# Mutating a minibinder against a Flammeovirgaceae thioredoxin family protein

The target was a thioredoxin family protein from Flammeovirgaceae, possibly a single domain of it.

Target sequence: MISQLKSTLIIALPLFLLAFYTPKKEVRWLTDYDQAMTKAKQDDKLILLYFSGSDWCKPCIQLKKDVFESQNFKSYAEDKFILVQLDFPRLKKNRLPAQQLKHNESLAEKYNTKGEFPLVVLLDSSEQVIGKTNYKGDGPEAFISALQSYQE

Starting binder: SAVEFLNAVFEVIRKYDGEKELLKALKKLEKEVEDEEFKRVVREIRKLIRKKNFEAILKLLEKQVEKTPEEERKELLKEAKISVFRLIVQFQ

Co-folded model of the target and the binder:
């Protein structure tokens, strides 16, 4: 009786540990708006546009490091957003193909007319702007809270 | 014409990604245009680029767009906004 209880406890302990295992979430960033809109309609998701200066914008680099690379953001975003990065690099070595730059500039003319960096714009699948936010340097929880506030 | 002038300004801004080269190209454009108002507009754009006053550049270009035929204005206004956005990306 005691040995079977010990064996049952030993077997149950590994199963209990497996129940706490959670795979890491990953997210995909697109660079093509039309592809993103198609996927947003198919998956009934919102679009998150991210206007970035990847090689010159210090708050953009911090937003990526603090928020977009965090598991908090990845877990939050995975089932809610199609993510689109609209980058504007300065360095010649990072220069985008001309077509990609024109694509990004046309979206900036529509959604970032003031030229803000970083800027995050939330769209629905009908291209309606539901929110805009920058990064205040206050981490992933505050940033996610700001995104959630536009969806209420 | 105001349409030809604006398109020349937009092309110069699009072509040059360094401040020194951009200001030189705008100086050349100033010399090439015959209209005295267009010369003054180019001189003012060069001054505002040095000051990084991008809002004032946009207002100046918007005023020039208003002088174009109405059927041209929508597209020229889009090009003005993209041109100023490009200046912000390069020089802010």
């Amino acid at each position: 009786m005691i040995s079977q209880l010990k064996s049952t406890l030993i077997i149950a302990l590994p199963l209990f540990l497996l129940a706490f295992y959670t795979p890491k979430k990953e997210v995909r960033w697109l660079t093509d708006y039309d592809q993103a809109m198609t996927k947003a309609k198919q998956d009934d998701k919102l679009i998150l546009l991210y206007f970035s200066g990847s090689d010159w914008c210090k708050p953009c680099i911090q937003l990526k490091k603090d928020v977009f690379e965090s598991q908090n953001f990845k877990s939050y975003a995975e089932d809610k957003f199609i993510l689109v990065q609209l980058d504007f690099p300065r360095l010649k070595k990072n220069r985008l193909p001309a077509q990609q730059l024109k694509h990004n500039e046309s979206l900036a003319e529509k959604y970032n007319t003031k030229g803000e960096f970083p800027l995050v714009v939330l769209l629905d699948s009908s291209e309606q702007v539901i929110g805009k936010t920058n990064y205040k340097g206050d981490g992933p929880e505050a940033f996610i809270s700001a995104l959630q506030s536009y969806q209420e | 014409s105001a349409v030809e002038f604006l398109n020349a300004v937009f092309e110069v801004i699009r072509k040059y990604d360094g401040e020194k080269e951009l200001l030189k190209a705008l100086k050349k454009l100033e010399k090439e245009v015959e209209d005295e108002e267009f010369k003054r507009v180019v001189r003012e754009i060069r001054k505002l680029i040095r000051k990084k006053n991008f809002e004032a550049i946009l207002k100046l270009l918007e005023k020039q767009v208003e002088k174009t035929p109405e059927e041209e204005r929508k597209e020229l206004l889009k090009e003005a906004k993209i041109s100023v956005f490009r200046l912000i990306v390069q020089f802010q």

All structures and binding changes here were predicted by a computational model, and none was measured.

## The polar edge and the binder's fifth helix

The first mutant was p.Asp17Ser/p.Lys78Arg. Binder Asp17, in a loop, had a salt bridge with target Arg95, and Lys78, on the binder's fifth helix, rested against target Glu109. Versus the start, predicted binding was about equivalent, so the start remained the incumbent. Ser17 had no stable contact, while Arg78 stayed on Glu109 and added a hydrogen bond to target Ser106. Either both changes mattered little or they offset each other.

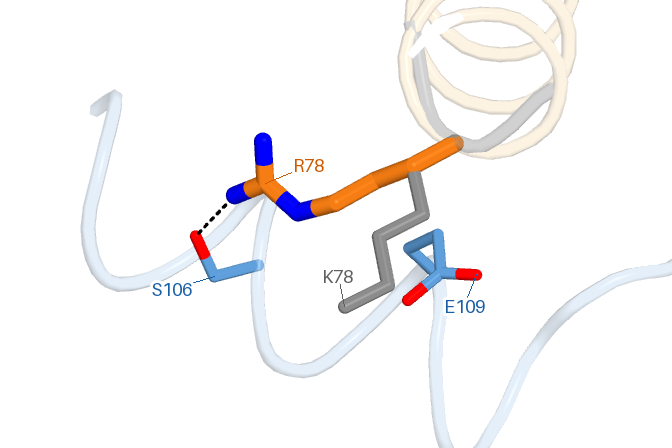
The binder's p.Lys78Arg beside target Ser106 and Glu109, with the old side chain gray, the new one orange and target residues blue. The close-ups each come from a single predicted structure, whose polar contacts are dashed; some don't hold up in repeat predictions, and the text doesn't count them.

Next, p.Glu71Lys reversed a charge on the same helix, where Glu71 had no lasting contact with the target. It is worth a look because it hardly moved predicted binding, and it was not kept. Lys71 made no lasting contact either, so this charge probably sat too far away to matter.

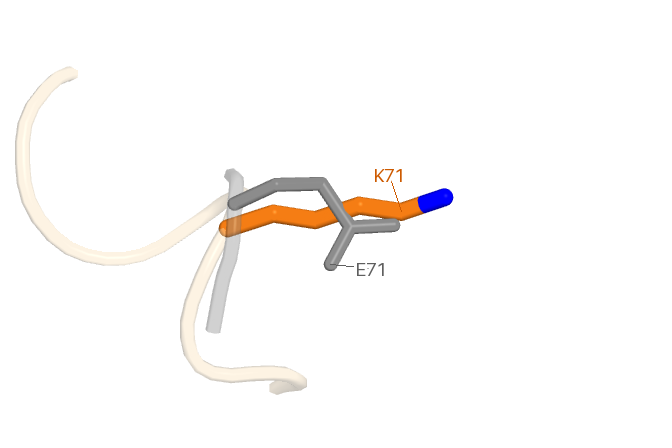
The binder's p.Glu71Lys, with no target residue near enough to draw.

## The aromatic patch

The mutant p.Phe85Ser/p.Val89Gln changed two hydrophobic residues on the fifth helix. Phe85 lay against target Phe88, Ala108, Gly115 and Phe117, while Val89 touched both phenylalanines and made a backbone hydrogen bond to target Arg90. As a result of these mutations, much of the predicted affinity was lost. The model could not place the binder reliably. Polar side chains likely made poor partners for the aromatic rings, though neither mutation was tested alone.

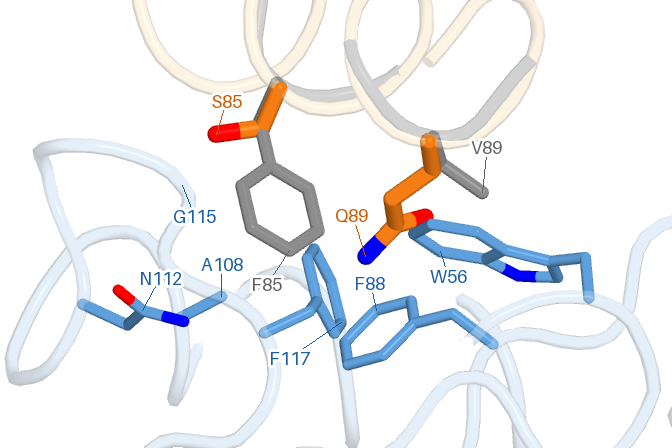
The binder's p.Phe85Ser/p.Val89Gln laid onto the incumbent's pose, near target Trp56, Phe88, Ala108, Gly115 and Phe117.

In p.Val12Ile/p.Phe85Val, that same Phe85 changed along with Val12, a first-helix residue with no steady target contact. When these went into the binder, predicted affinity rose, and the mutant became the incumbent. Ile12 stayed out of the interface. Val85 kept target Phe88 and Phe117 but gave up Ala108 and Gly115, and binder Val89 now reached target Trp56. A smaller, still hydrophobic residue may have let the helix settle better, although Ile12 could have contributed indirectly.

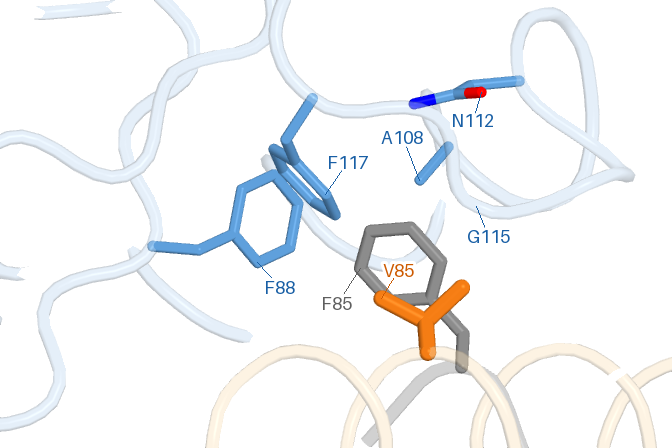
The binder's p.Phe85Val among target Phe88, Ala108, Asn112, Gly115 and Phe117.

## Around target Arg95, Glu105 and Glu109

The pair p.Asp17Tyr/p.Arg86Lys altered two salt-bridging residues: binder Asp17, paired with target Arg95, and binder Arg86, paired with target Glu105. The short version: likely much worse binding, by the model's estimate. No dependable pose emerged. Lysine kept the charge but may have lacked arginine's reach and hydrogen-bonding geometry, or the bulky tyrosine may have fitted badly.

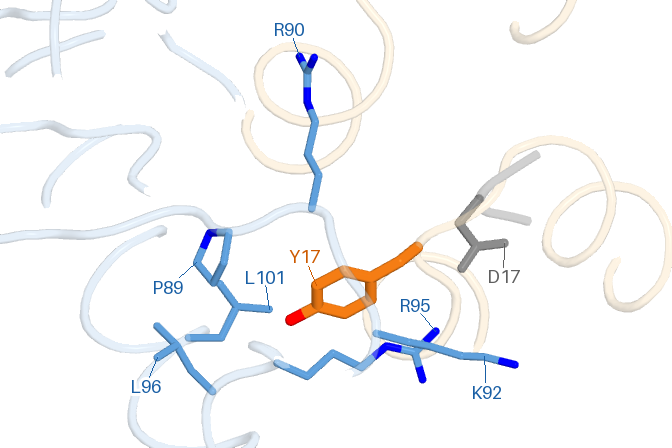
The binder's p.Asp17Tyr near target Pro89, Arg90, Lys92, Arg95, Leu96 and Leu101.

With p.Lys78Phe, an aromatic ring replaced the lysine lying against target Glu109. Against the incumbent, predicted binding was far weaker. The binder's placement became uncertain. Since arginine had been tolerated here, this acidic stretch of target helix probably suited a flexible, positive side chain better than a rigid, neutral ring.

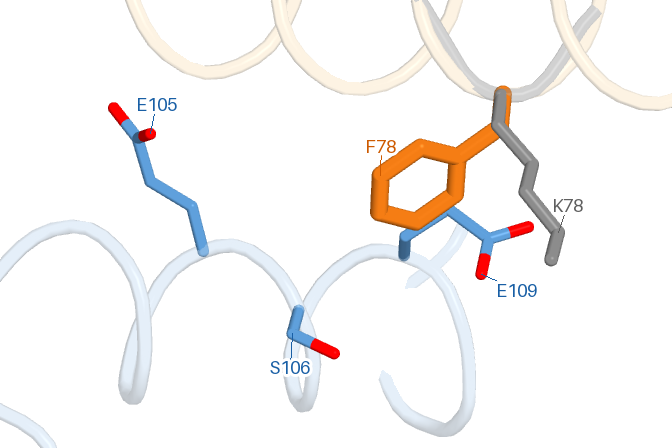
The binder's p.Lys78Phe laid onto the incumbent's pose, beside target Glu105, Ser106 and Glu109.

## Target Arg90 and Glu105

The mutation p.Phe91Asp sat near the end of the fifth helix, where Phe91 only grazed target Arg90. This one deserves attention because it severely impaired predicted binding. Asp91 also just brushed Arg90. Binder Asp17 and Val89 gained a salt bridge and packing, respectively, with that arginine, while Val85 lost target Phe88. Those shifts do not readily explain so large a drop; perhaps Phe91 supported the binder's own structure.

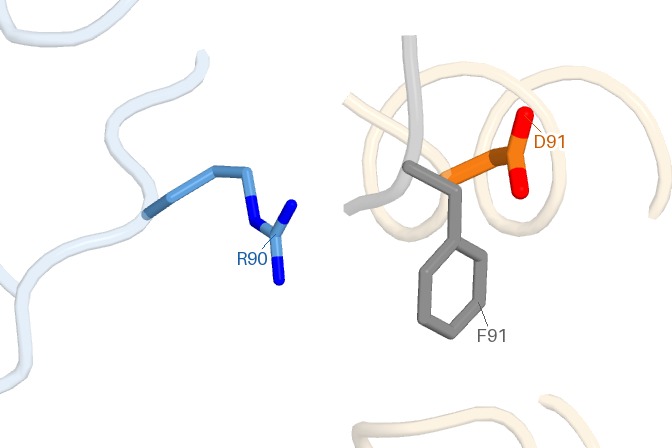
The binder's p.Phe91Asp next to target Arg90.

Then p.Arg86Glu reversed the charge of the binder residue bridging to target Glu105. As a result, predicted affinity was largely lost. The model found no convincing arrangement for the complex. Swapping an attractive pair for two neighboring acids was the likely cause, and this single mutation pointed directly to Arg86 as important.

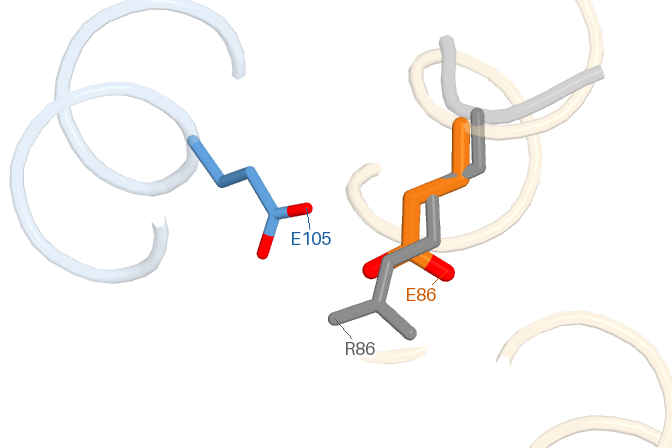
The binder's p.Arg86Glu beside target Glu105.

## The binder's tail and the acidic target helix

The mutant p.Leu77Lys/p.Gln92Arg combined a fifth-helix position that had no steady contact with the C-terminal residue, which made a backbone hydrogen bond to target Arg90. With both in the binder, predicted affinity rose, giving a new incumbent. Lys77 stayed clear of the target. Arg92 kept the Arg90 bond, lay against target Trp56 and hydrogen-bonded to the backbone of target Phe117. Arginine's long chain and flat, positive tip suit both an aromatic ring and a backbone carbonyl, making it the likelier contributor, though it was not isolated.

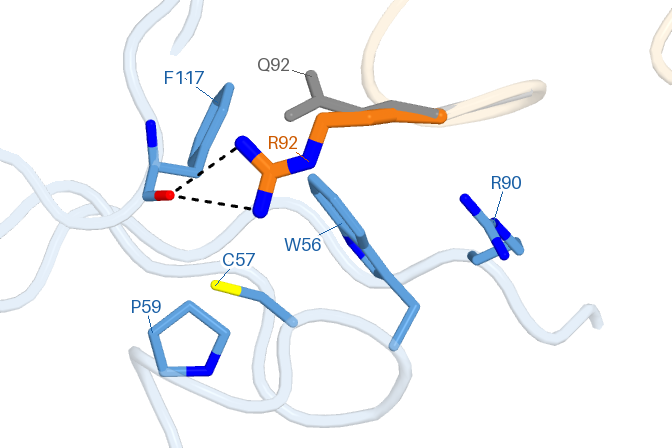
The binder's p.Gln92Arg with target Trp56, Cys57, Pro59, Arg90 and Phe117.

In p.Asp17Val/p.Lys78Tyr, the binder's partners for target Arg95 and Glu109 both changed. In short, the model expected much worse binding. It could not settle on a pose. This echoed phenylalanine at position 78 and suggested that a ring was unwelcome there even with a hydroxyl, although Val17 may have shared the blame.

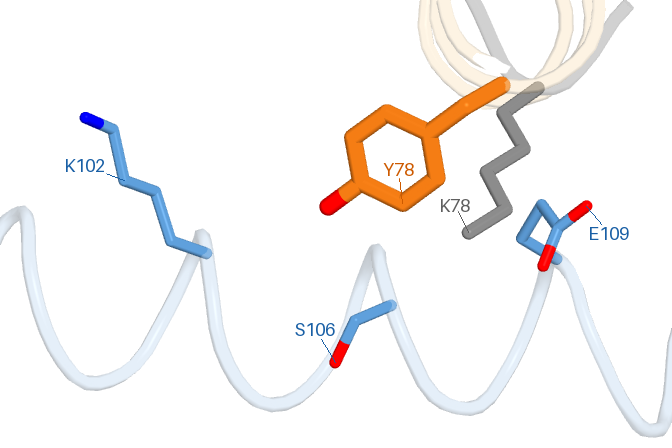
The binder's p.Lys78Tyr near target Lys102, Ser106 and Glu109.

## The loops around target Trp56 and Phe117

The mutation p.Ile88Ala shortened a fifth-helix side chain that sat against target Gly115 and Phe117. Compared with the incumbent, predicted binding was far weaker. Ala88 retained only Gly115, and binder Arg92 moved its hydrogen bond from the backbone of target Phe117 to that of Lys114. New packing of binder Leu58 on target Thr113 and binder Val85 on target Ala108 did not compensate. Alanine was probably too small to cover the Phe117 ring.

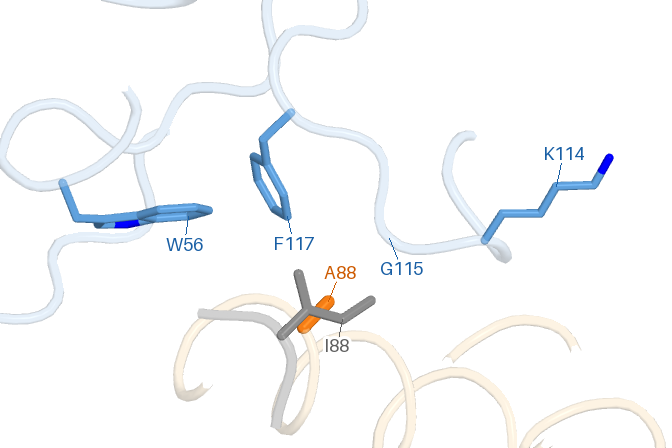
The binder's p.Ile88Ala near target Trp56, Lys114, Gly115 and Phe117.

Next came p.Phe91Trp/p.Arg92Lys. Binder Phe91 skimmed target Arg90, while Arg92 engaged Trp56, Arg90 and the Phe117 backbone. The pair is instructive because it greatly impaired predicted binding. Trp91 still hardly met Arg90, and Lys92 kept Trp56 and the Arg90 bond but lost the bond to Phe117. Positive charge alone may not have been enough at 92, but position 91 had already proved sensitive, so the tryptophan could also have been responsible.

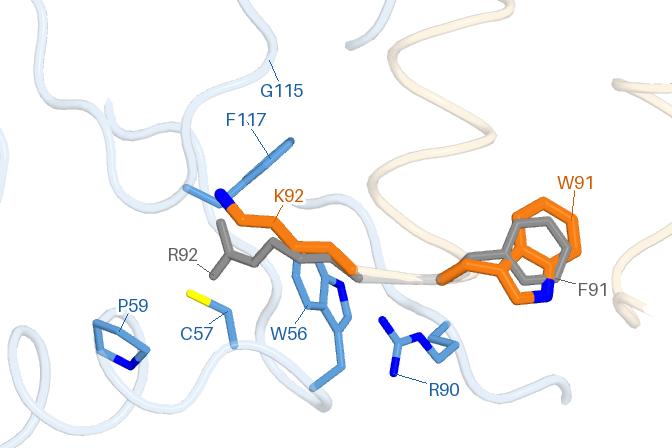
The binder's p.Phe91Trp/p.Arg92Lys with target Trp56, Cys57, Pro59, Arg90, Gly115 and Phe117.

## From target Glu109 and Thr113 to the aromatic patch

The mutation p.Lys81Leu replaced a fifth-helix lysine that lay along target Glu109 and Thr113 and formed a salt bridge with Glu109. As a result, predicted affinity was gained, and this mutant took over as incumbent. Leu81 kept both packing contacts without the bridge. Binder Ile88 gained target Trp56 and Val89 gained Arg90, while Val89 lost Phe117 and Asp17 lost its bridge to Arg95. Nonpolar fit at 81 apparently counted for more than charge pairing.

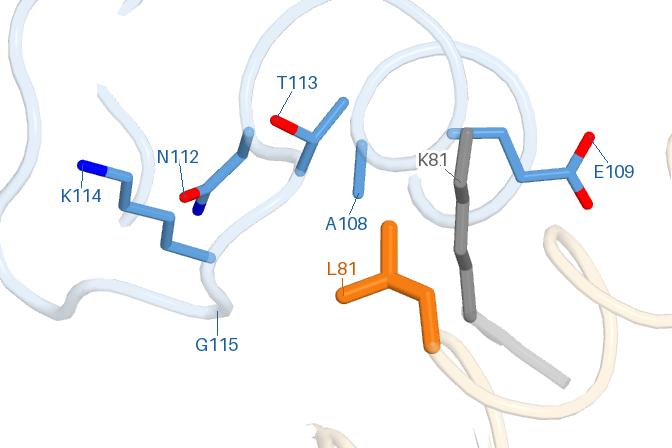
The binder's p.Lys81Leu beside target Ala108, Glu109, Asn112, Thr113, Lys114 and Gly115.

The mutant p.Leu81Val/p.Ile88Leu reshaped that leucine together with binder Ile88, which now touched target Trp56, Gly115 and Phe117. When both were put in, predicted affinity fell steeply. No trustworthy pose remained. Valine may have been too short at 81, or leucine's different branching may have misfitted at 88; the two could not be separated.

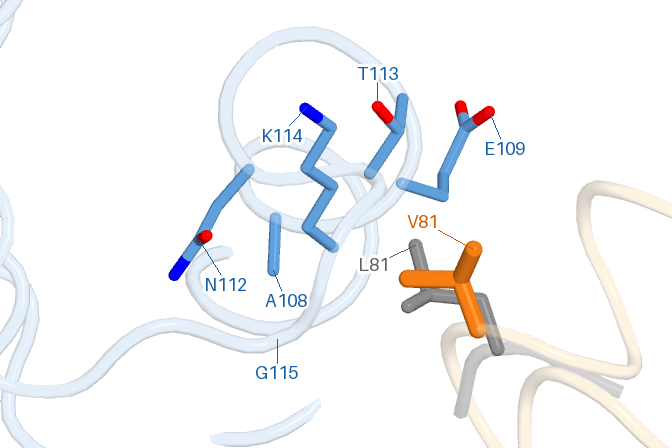
The binder's p.Leu81Val beside target Ala108, Glu109, Asn112, Thr113, Lys114 and Gly115.

In p.Ile88Leu/p.Arg92Glu, the same isoleucine changed alongside the binder arginine that touched Trp56 and bonded to Arg90 and the Phe117 backbone. The short version: likely far worse binding in the model. Leu88 held only Phe117, and Glu92 kept Trp56 but lost both hydrogen bonds. Glutamate cannot donate a bond to a backbone carbonyl, and leucine seemed to cover less surface, so both plausibly contributed.

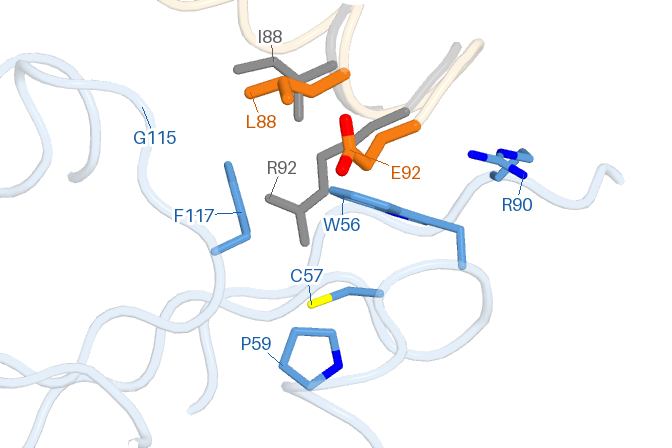
The binder's p.Ile88Leu/p.Arg92Glu with target Trp56, Cys57, Pro59, Arg90, Gly115 and Phe117.

## The whole interface

The best design carried p.Val12Ile/p.Leu77Lys/p.Lys81Leu/p.Phe85Val/p.Gln92Arg. It was predicted to bind far better than the start, with a confidently modelled interface.

Final binder: SAVEFLNAVFEIIRKYDGEKELLKALKKLEKEVEDEEFKRVVREIRKLIRKKNFEAILKLLEKQVEKTPEEERKELKKEALISVVRLIVQFR

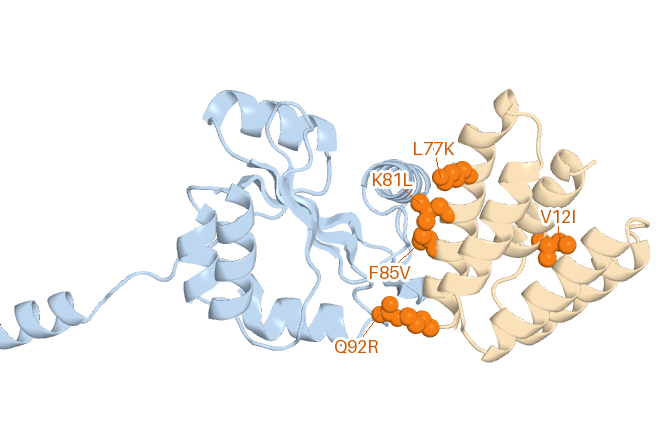
The final complex, with the target pale blue, the binder pale orange and side chains that differ from the start as orange spheres.

The predictions favored a binder helix presenting aliphatic side chains to the target's Trp56, Phe88 and Phe117: valine at 85 and 89, and isoleucine at 88. Along the target's acidic helix, they favored leucine at 81, Arg86 opposite Glu105, and lysine or arginine at 78, with the untested Ile82 lying against Glu105 and Glu109. At the tail, they favored Arg92 reaching Trp56 and the Phe117 backbone, and keeping Phe91 despite its slight contact.

The clearest things to avoid were a ring at binder position 78, an acid at 86 or 91, and alanine at 88. On evidence from paired mutations only, the predictions also disfavored polar residues at 85 and 89, valine at 81, lysine at 86, leucine at 88, and lysine or glutamate at 92.